# Side-chain replacements in a minibinder against ribose-5-phosphate isomerase

The target is ribose-5-phosphate isomerase from Microsporidia.

Target sequence: MLLETSPFLWFIILFWQSHMGQGCTKNKIVVGVGTGTTIERYIGALDKDVVYVPSSIQTALKLSEKGFMVSNPLAHEALDLYIDGADYFDKNGNMIKGGGGALTTEKLLHSMAKETIIIVQSCKYKERFDGCFVPIEIIPMSLMKFVSVLKEYGLNHLVRKATGKVGPLITDLGNCIVDVEYNAGFISECKHICGVVEHGLFMSNGRTIIVEEDRE

Starting binder sequence: GPPKLVKFYIFRDPEKDGLNFEDQQELVEKKLKLVIEAVFGVDPEKYPDQMPKFDFSKPPAKGTLPIKDKDGRPVILNVEVEDPEEIRKEEAKQ

Here is the predicted structure of the unmutated complex.
Amino acid sequence: MLLETSPFLWFIILFWQSHMGQGCTKNKIVVGVGTGTTIERYIGALDKDVVYVPSSIQTALKLSEKGFMVSNPLAHEALDLYIDGADYFDKNGNMIKGGGGALTTEKLLHSMAKETIIIVQSCKYKERFDGCFVPIEIIPMSLMKFVSVLKEYGLNHLVRKATGKVGPLITDLGNCIVDVEYNAGFISECKHICGVVEHGLFMSNGRTIIVEEDRE
Amino acid sequence: GPPKLVKFYIFRDPEKDGLNFEDQQELVEKKLKLVIEAVFGVDPEKYPDQMPKFDFSKPPAKGTLPIKDKDGRPVILNVEVEDPEEIRKEEAKQ
């Protein structure tokens, strides 16, 4: 069964799992899985009965194709584990994420997880994020206003474009992404700007393990 | 061939800084077992090597664990347990 972005479809899936699985889900662990090709190598590694919570339609399709049990964030108060990659990381355990366009759901899953494992190559290490771009997710009708604010701050930026169709990229949540020059002061305050949904700077927490695994 | 080197960073939770070193050791061992299983697909309970003992009085606490991955390839896990307060102190010196 393919999952759509429709909230109604997600409610149907939640009802099914709640009705069919409550007596059968003891000993199951709930694992959030991010979006990207790197993370696909680690799907199914656990020798446990797993319910997967994808960060995107793409990840949901990959999990379903492999025959895994797929859930959604609405069905759970917490995740036992969240596994993902990152676009960059620093010595403090801060990360930039959202190159795949799923940063808002990824940050939600990260916030719900008892433990997060981030798998990255050492080349993604940054001593400082200066010069990097941070994706910021915004509601589409705020696009002109948000760009105006960025110009007032003097920040370089790019409205992320769709591939395979005309116009800005539209996320699974129905939002746009603007990739914005890293500025610590701006990022720390940007969620006060009306229309900003979330941003791709993931601050370190005590529940994150960063694994540097270089390719062979 | 030579073993694959894999580096781990475990960041201490400031809200759990009151844990004694034995409890911190147990927490780190639980996290290490989780990585062994989730990343390398290996049952950590059947692995014969002893878990490293960490000296939490001198952050970052470091440890090394040789394992074999699911294909039998040797892997050396280099684990660092970071203390966010000590990281902030080092940044202030610079």

All structures and changes in binding described here are computed predictions, not laboratory measurements.

## Glutamate 91 to leucine

Following replacement of glutamate 91 with leucine, the binder is predicted to bind about as strongly as before. In binder helix 3, Glu91 lies against target Lys91 and hydrogen-bonds to target Asn92, whereas leucine makes no lasting contact. These interactions appear dispensable, and the starting sequence remains the working design.

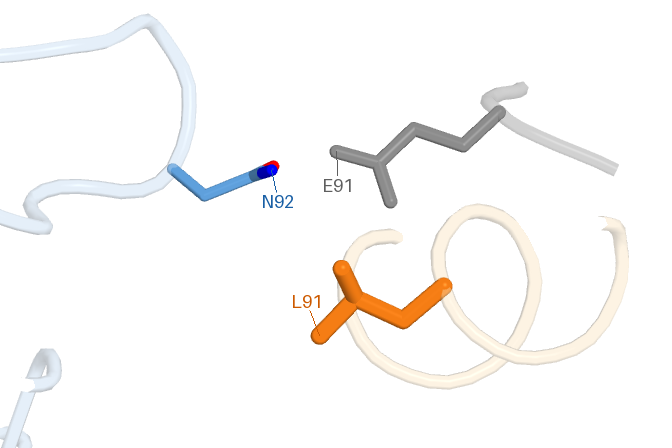
Glutamate 91 to leucine near target Asn92, with the old binder overlaid on the new pose, the old side chain gray, the new one orange and the target blue. These views use one predicted model apiece and draw its polar contacts as dashes; only those that persist from model to model count as bonds in the text.

## Tyrosine 9 to asparagine, phenylalanine 11 to tyrosine, valine 39 to alanine

Adding these three replacements should make binding far weaker. In binder strand 1, Asn9 keeps the hydrogen bonds to target Ile210 and Glu212 but loses the packing, while Tyr11 retains phenylalanine's contacts. In binder helix 1, Val39 rests against target Tyr42, Ile117 and Ile119, a patch that alanine hardly reaches. The helix also loses contact with target Leu46 and Lys48. Reduced hydrophobic packing is a plausible cause, although no replacement is isolated. None is kept.

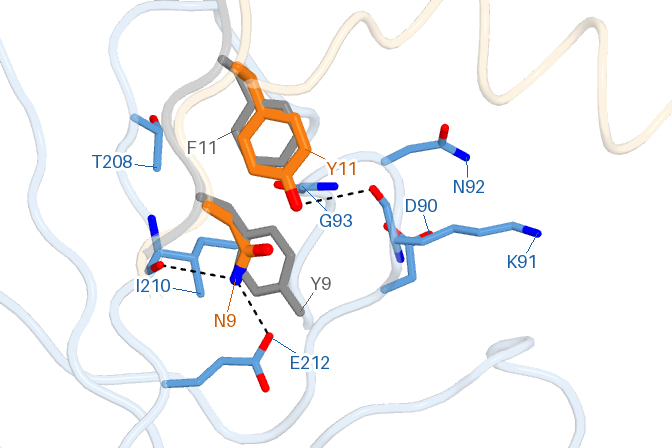
Phenylalanine 11 to tyrosine and tyrosine 9 to asparagine, with target Asn92, Gly93, Ile210 and Glu212.

## Tyrosine 9 to methionine

With tyrosine 9 changed to methionine, interaction with the target is expected to be essentially unaffected. Methionine trades the contacts with target Glu212 for packing against target Lys91, and the backbone hydrogen bond to target Ile210 persists. This strand pairing seems not to need the ring. The working design keeps tyrosine.

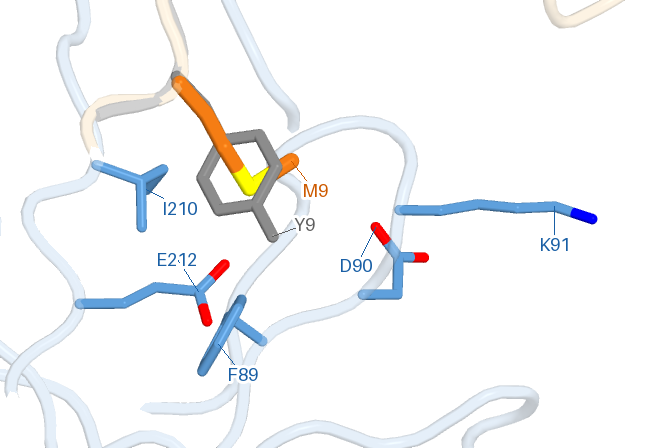
Tyrosine 9 to methionine, with target Lys91, Ile210 and Glu212.

## Tyrosine 9 to arginine

If we change tyrosine 9 to arginine, predicted binding holds steady. Arginine preserves the backbone pairing, leans on target Tyr125 and forms a salt bridge with target Glu212. The charge pair may simply compensate for tyrosine's lost contacts, and it is not adopted.

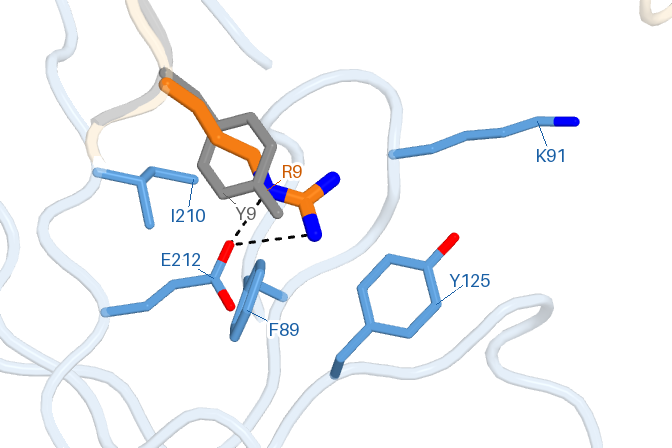
Tyrosine 9 to arginine, with target Tyr125, Ile210 and Glu212.

## Leucine 34 to isoleucine

Versus the working design, the leucine 34 to isoleucine variant is predicted to be about as good a binder. From helix 1, leucine contacts target Leu81, Glu115 and Ile117, of which isoleucine retains only Leu81. Binder Lys31 gains a hydrogen bond to the backbone of target Gly206. A differently branched hydrophobic side chain seems acceptable, but leucine stays.

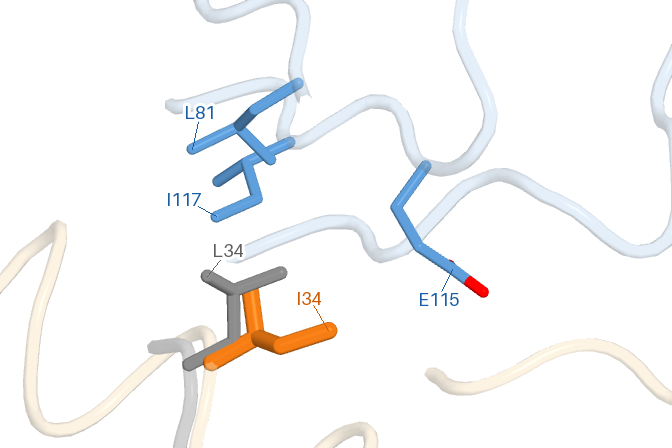
Leucine 34 to isoleucine, with target Leu81, Glu115 and Ile117.

## Tyrosine 9 to valine, phenylalanine 11 to leucine, glutamate 91 to serine

Evaluated together, these replacements hurt predicted binding. Binder Val9 keeps only the backbone bond to target Ile210, and Leu11 merely grazes the target where phenylalanine sits firmly against its Asn92, Gly93 and Ile210. In binder helix 3, Ser91 has no stable partner and Ile87 leaves target Asn92. The smaller side chains probably cover the surface less well, though their separate effects are unresolved. The working design is unchanged.

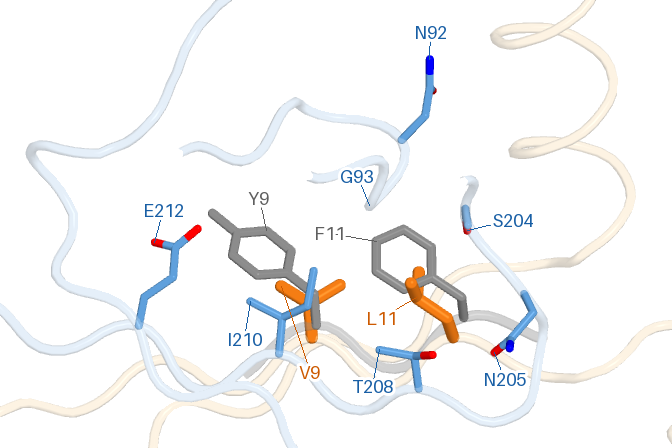
Phenylalanine 11 to leucine and tyrosine 9 to valine, with target Asn92, Gly93, Ile210 and Glu212.

## Proline 84 to valine

Following replacement of proline 84 with valine, the binder is predicted to bind more strongly. Proline, in helix 3, has no consistent target contact, whereas valine meets Asn205 in a target loop. New hydrogen bonds join binder Phe11 to target Thr208 through their backbones, binder Lys31 to the target Gly206 backbone, and binder Glu91 to target Asn94. Binder Asp13 and Glu91 lose some packing. Valine may help both directly and by letting nearby segments settle, and it enters the working design.

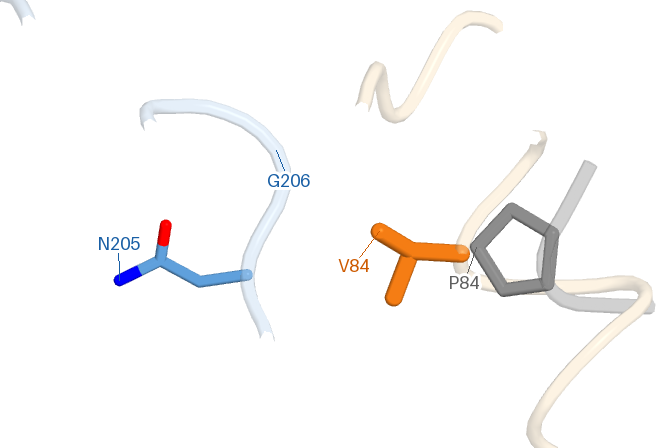
Proline 84 to valine, with target Asn205 and Gly206.

## Arginine 88 to methionine

Changing arginine 88 to methionine should make binding weaker. Neither side chain engages the target steadily from helix 3, so direct contacts do not explain the result. The cost may be indirect: the new hydrogen bonds to target Gly206 and Asn94 disappear, and binder Lys16 approaches the similarly charged target Arg207. Arginine is retained.

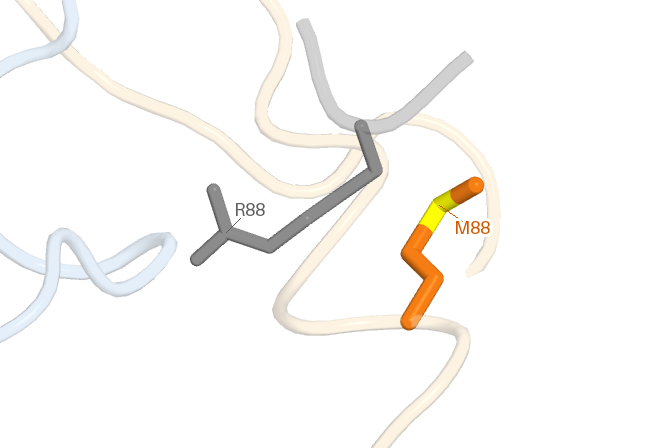
Arginine 88 to methionine, with the old binder overlaid on the new pose and no target residue near enough to draw.

## Leucine 5 to arginine, arginine 12 to serine, valine 35 to tryptophan

Under these three replacements, interaction with the target is predicted to be strongly disfavoured. The variant cannot be placed reliably, so its contacts are unknown. In the working design, Leu5 and Arg12 of strand 1 only brush the target, while Val35 of helix 1 fits against target Ile117 and Ile209. Tryptophan may be too bulky there, but the other replacements could contribute. All are discarded.

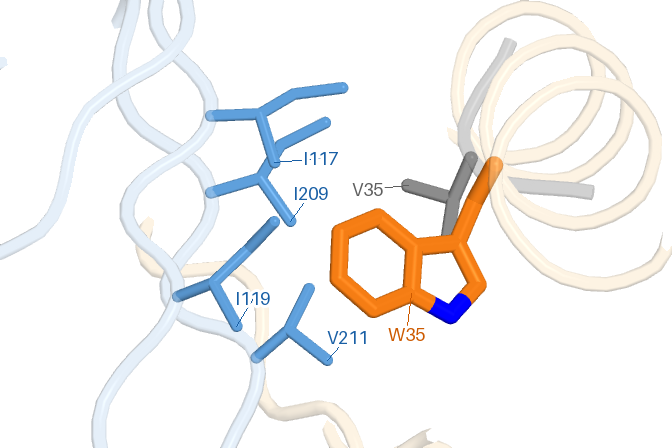
Valine 35 to tryptophan, overlaid on the earlier design's pose, with target Ile117, Ile119, Ile209 and Val211.

## Phenylalanine 11 to leucine

If we change phenylalanine 11 to leucine alone, the prediction is looser binding. Phenylalanine covers target Asn92, Gly93, Thr208 and Ile210, whereas leucine only skims target Asn205 and Gly206. The pose shifts: binder Lys7 and Tyr9 lose their backbone pairing, and binder Leu5 pairs with target Glu212 instead. The broad, flat ring appears to help hold strand 1 in register, and it is kept.

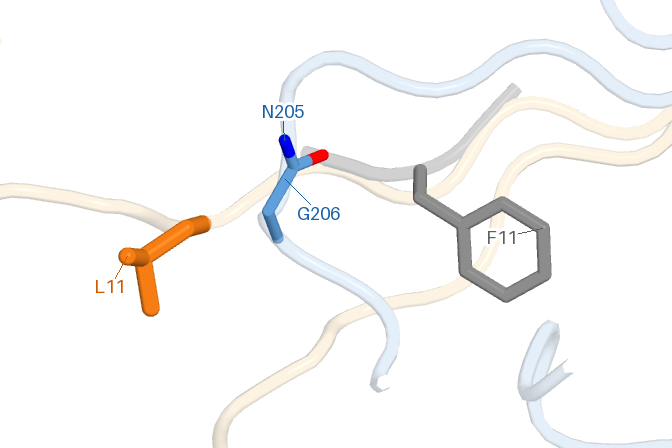
Phenylalanine 11 to leucine near target Asn205 and Gly206, with the old binder overlaid on the new pose.

## Lysine 7 to glutamate, tyrosine 9 to phenylalanine, glutamate 37 to aspartate

Versus the working design, this triple variant is expected to be the weaker binder. Binder positions 7 and 9 keep their backbone pairing, but phenylalanine lacks the hydroxyl that bonds to target Glu212. In helix 1, the shorter aspartate gives up packing against target Leu46 and a salt bridge with target Lys48, bonding instead to the backbone of target Phe8. Binder Lys31, Ala38 and Val39 also lose contacts, which suggests a loosened helix without identifying the replacement responsible. None is carried forward.

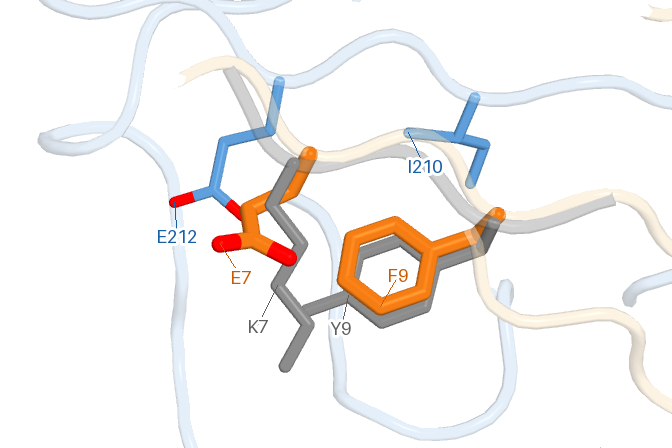
Tyrosine 9 to phenylalanine and lysine 7 to glutamate near target Ile210 and Glu212, with the old binder overlaid on the new pose.

## Leucine 34 to glutamate

Evaluated alone, leucine 34 to glutamate hurts modelled binding. Glutamate abandons target Leu81, Glu115 and Ile117 and makes only glancing contact with target Phe15 in a shifted pose. Binder Val35 also parts from target Ile209. Since isoleucine is tolerated, the likely difficulty is a negative charge facing hydrophobic residues and the acidic target Glu115. Leucine stays.

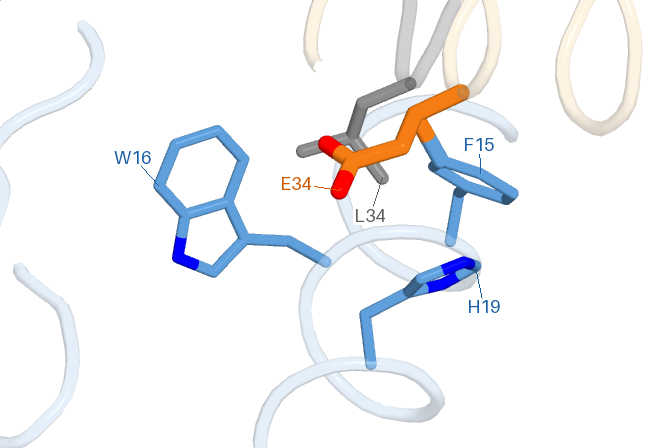
Leucine 34 to glutamate near target Phe15, Trp16 and His19, with the old binder overlaid on the new pose.

## Arginine 12 to isoleucine

Following replacement of arginine 12 with isoleucine, the binder is predicted to bind more strongly. Both residues scarcely reach target Gly206, and binder Lys31 loses its hydrogen bond there, so the contacts offer no explanation. Isoleucine's preference for strand conformations might steady the backbone beside binder Phe11. The replacement joins the working design.

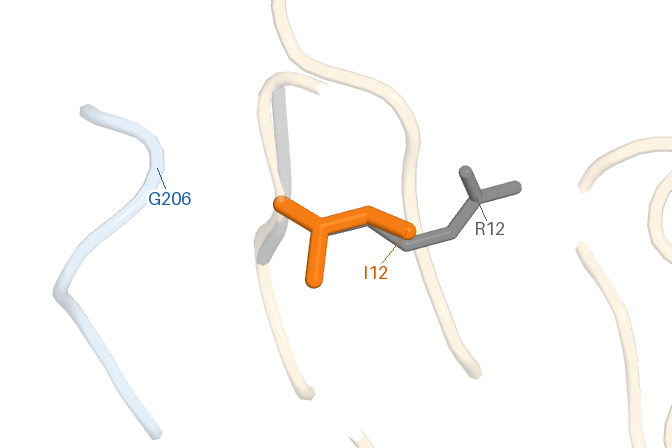
Arginine 12 to isoleucine, with target Gly206.

## Phenylalanine 8 to valine, alanine 38 to isoleucine, glutamate 82 to lysine

Adding these three replacements should make binding tighter. In binder helix 1, Ala38 reaches only target Leu46, while isoleucine extends to target Leu81, Ile83 and Ile117 as well. In binder strand 3, Lys82 bonds to the backbone of target Lys91, where glutamate has no steady partner. Binder Val8, in strand 1, gives up the ring's contact with target Val211. Better filling of the hydrophobic patch is a reasonable explanation, but the gain belongs to the set, and all three enter the working design.

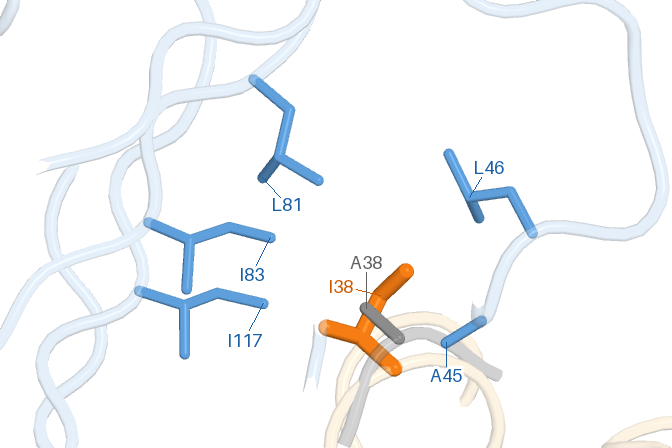
Alanine 38 to isoleucine, with target Leu46, Leu81, Ile83 and Ile117.

## Lysine 31 to arginine

With lysine 31 changed to arginine, interaction with the target is expected to be largely unaffected. From helix 1, both residues form a salt bridge with target Glu115 and lie against target Ile209. Arginine adds contacts with target Gly206 and Arg207, while binder Leu34 loses target Ile117. These differences may cancel, and lysine is retained.

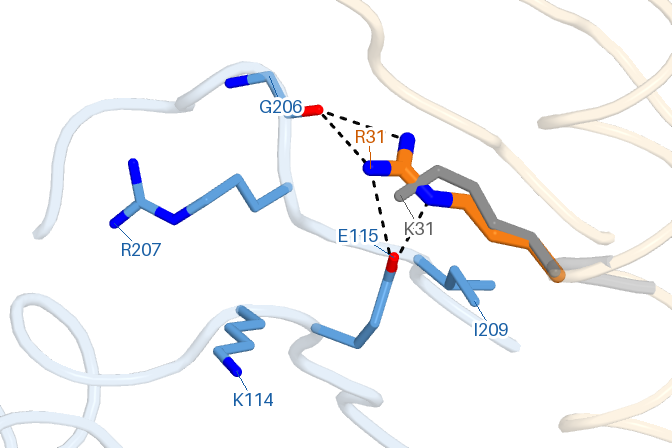
Lysine 31 to arginine near target Glu115, Gly206, Arg207 and Ile209, with the old binder overlaid on the new pose.

## Lysine 7 to glutamate

If we change lysine 7 to glutamate alone, predicted binding stays about level. Either residue pairs through its backbone with target Glu212 and rests against it, although binder Lys4 loses a salt bridge with target Glu216. Charge seems to matter little at this position, hinting that the earlier triple variant suffers from its other replacements, albeit in a different background. The working design is unchanged.

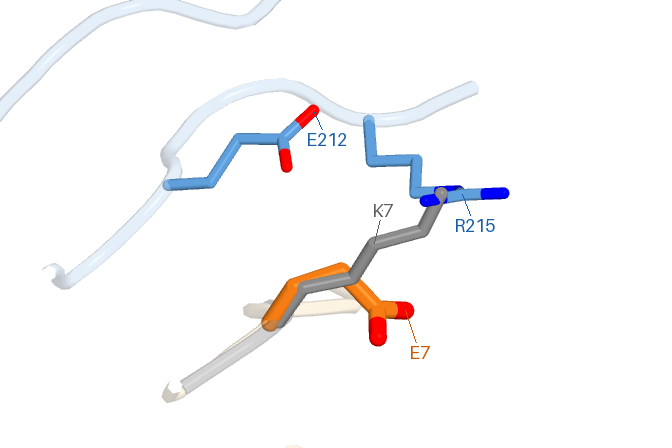
Lysine 7 to glutamate, with target Glu212 and Arg215.

## The final design and the target's preferences

The best design overall combines phenylalanine 8 to valine, arginine 12 to isoleucine, alanine 38 to isoleucine, glutamate 82 to lysine and proline 84 to valine. It is predicted to bind far better than the start, with a confidently modelled interface.

Final binder sequence: GPPKLVKVYIFIDPEKDGLNFEDQQELVEKKLKLVIEIVFGVDPEKYPDQMPKFDFSKPPAKGTLPIKDKDGRPVILNVEVKDVEEIRKEEAKQ

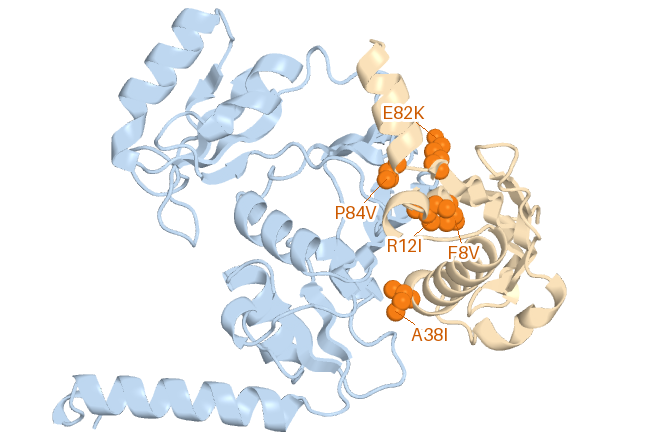
The whole final complex, with the target pale blue, the binder pale orange and side chains that differ from the start as orange spheres.

The predictions favour a binder strand whose positions 7, 9 and 11 pair through the backbone with target Glu212, Ile210 and Thr208. Position 7 accepts either charge, and position 9 accepts tyrosine, methionine or arginine, but position 11 prefers phenylalanine's ring to leucine.

On binder helix 1, they favour a positive side chain at 31, opposite target Glu115, and aliphatic ones at 34, 35, 38 and 39, over the hydrophobic surface around target Ile117. At the periphery, they favour binder Ile12, Val84 and Arg88, with Val8, Ile38 and Lys82 supported only as a group.

The predictions argue against leucine at binder position 11, glutamate at 34 and methionine at 88. Short side chains at 9, tryptophan at 35, aspartate at 37 and alanine at 39 also warrant caution, although each appears only alongside other replacements.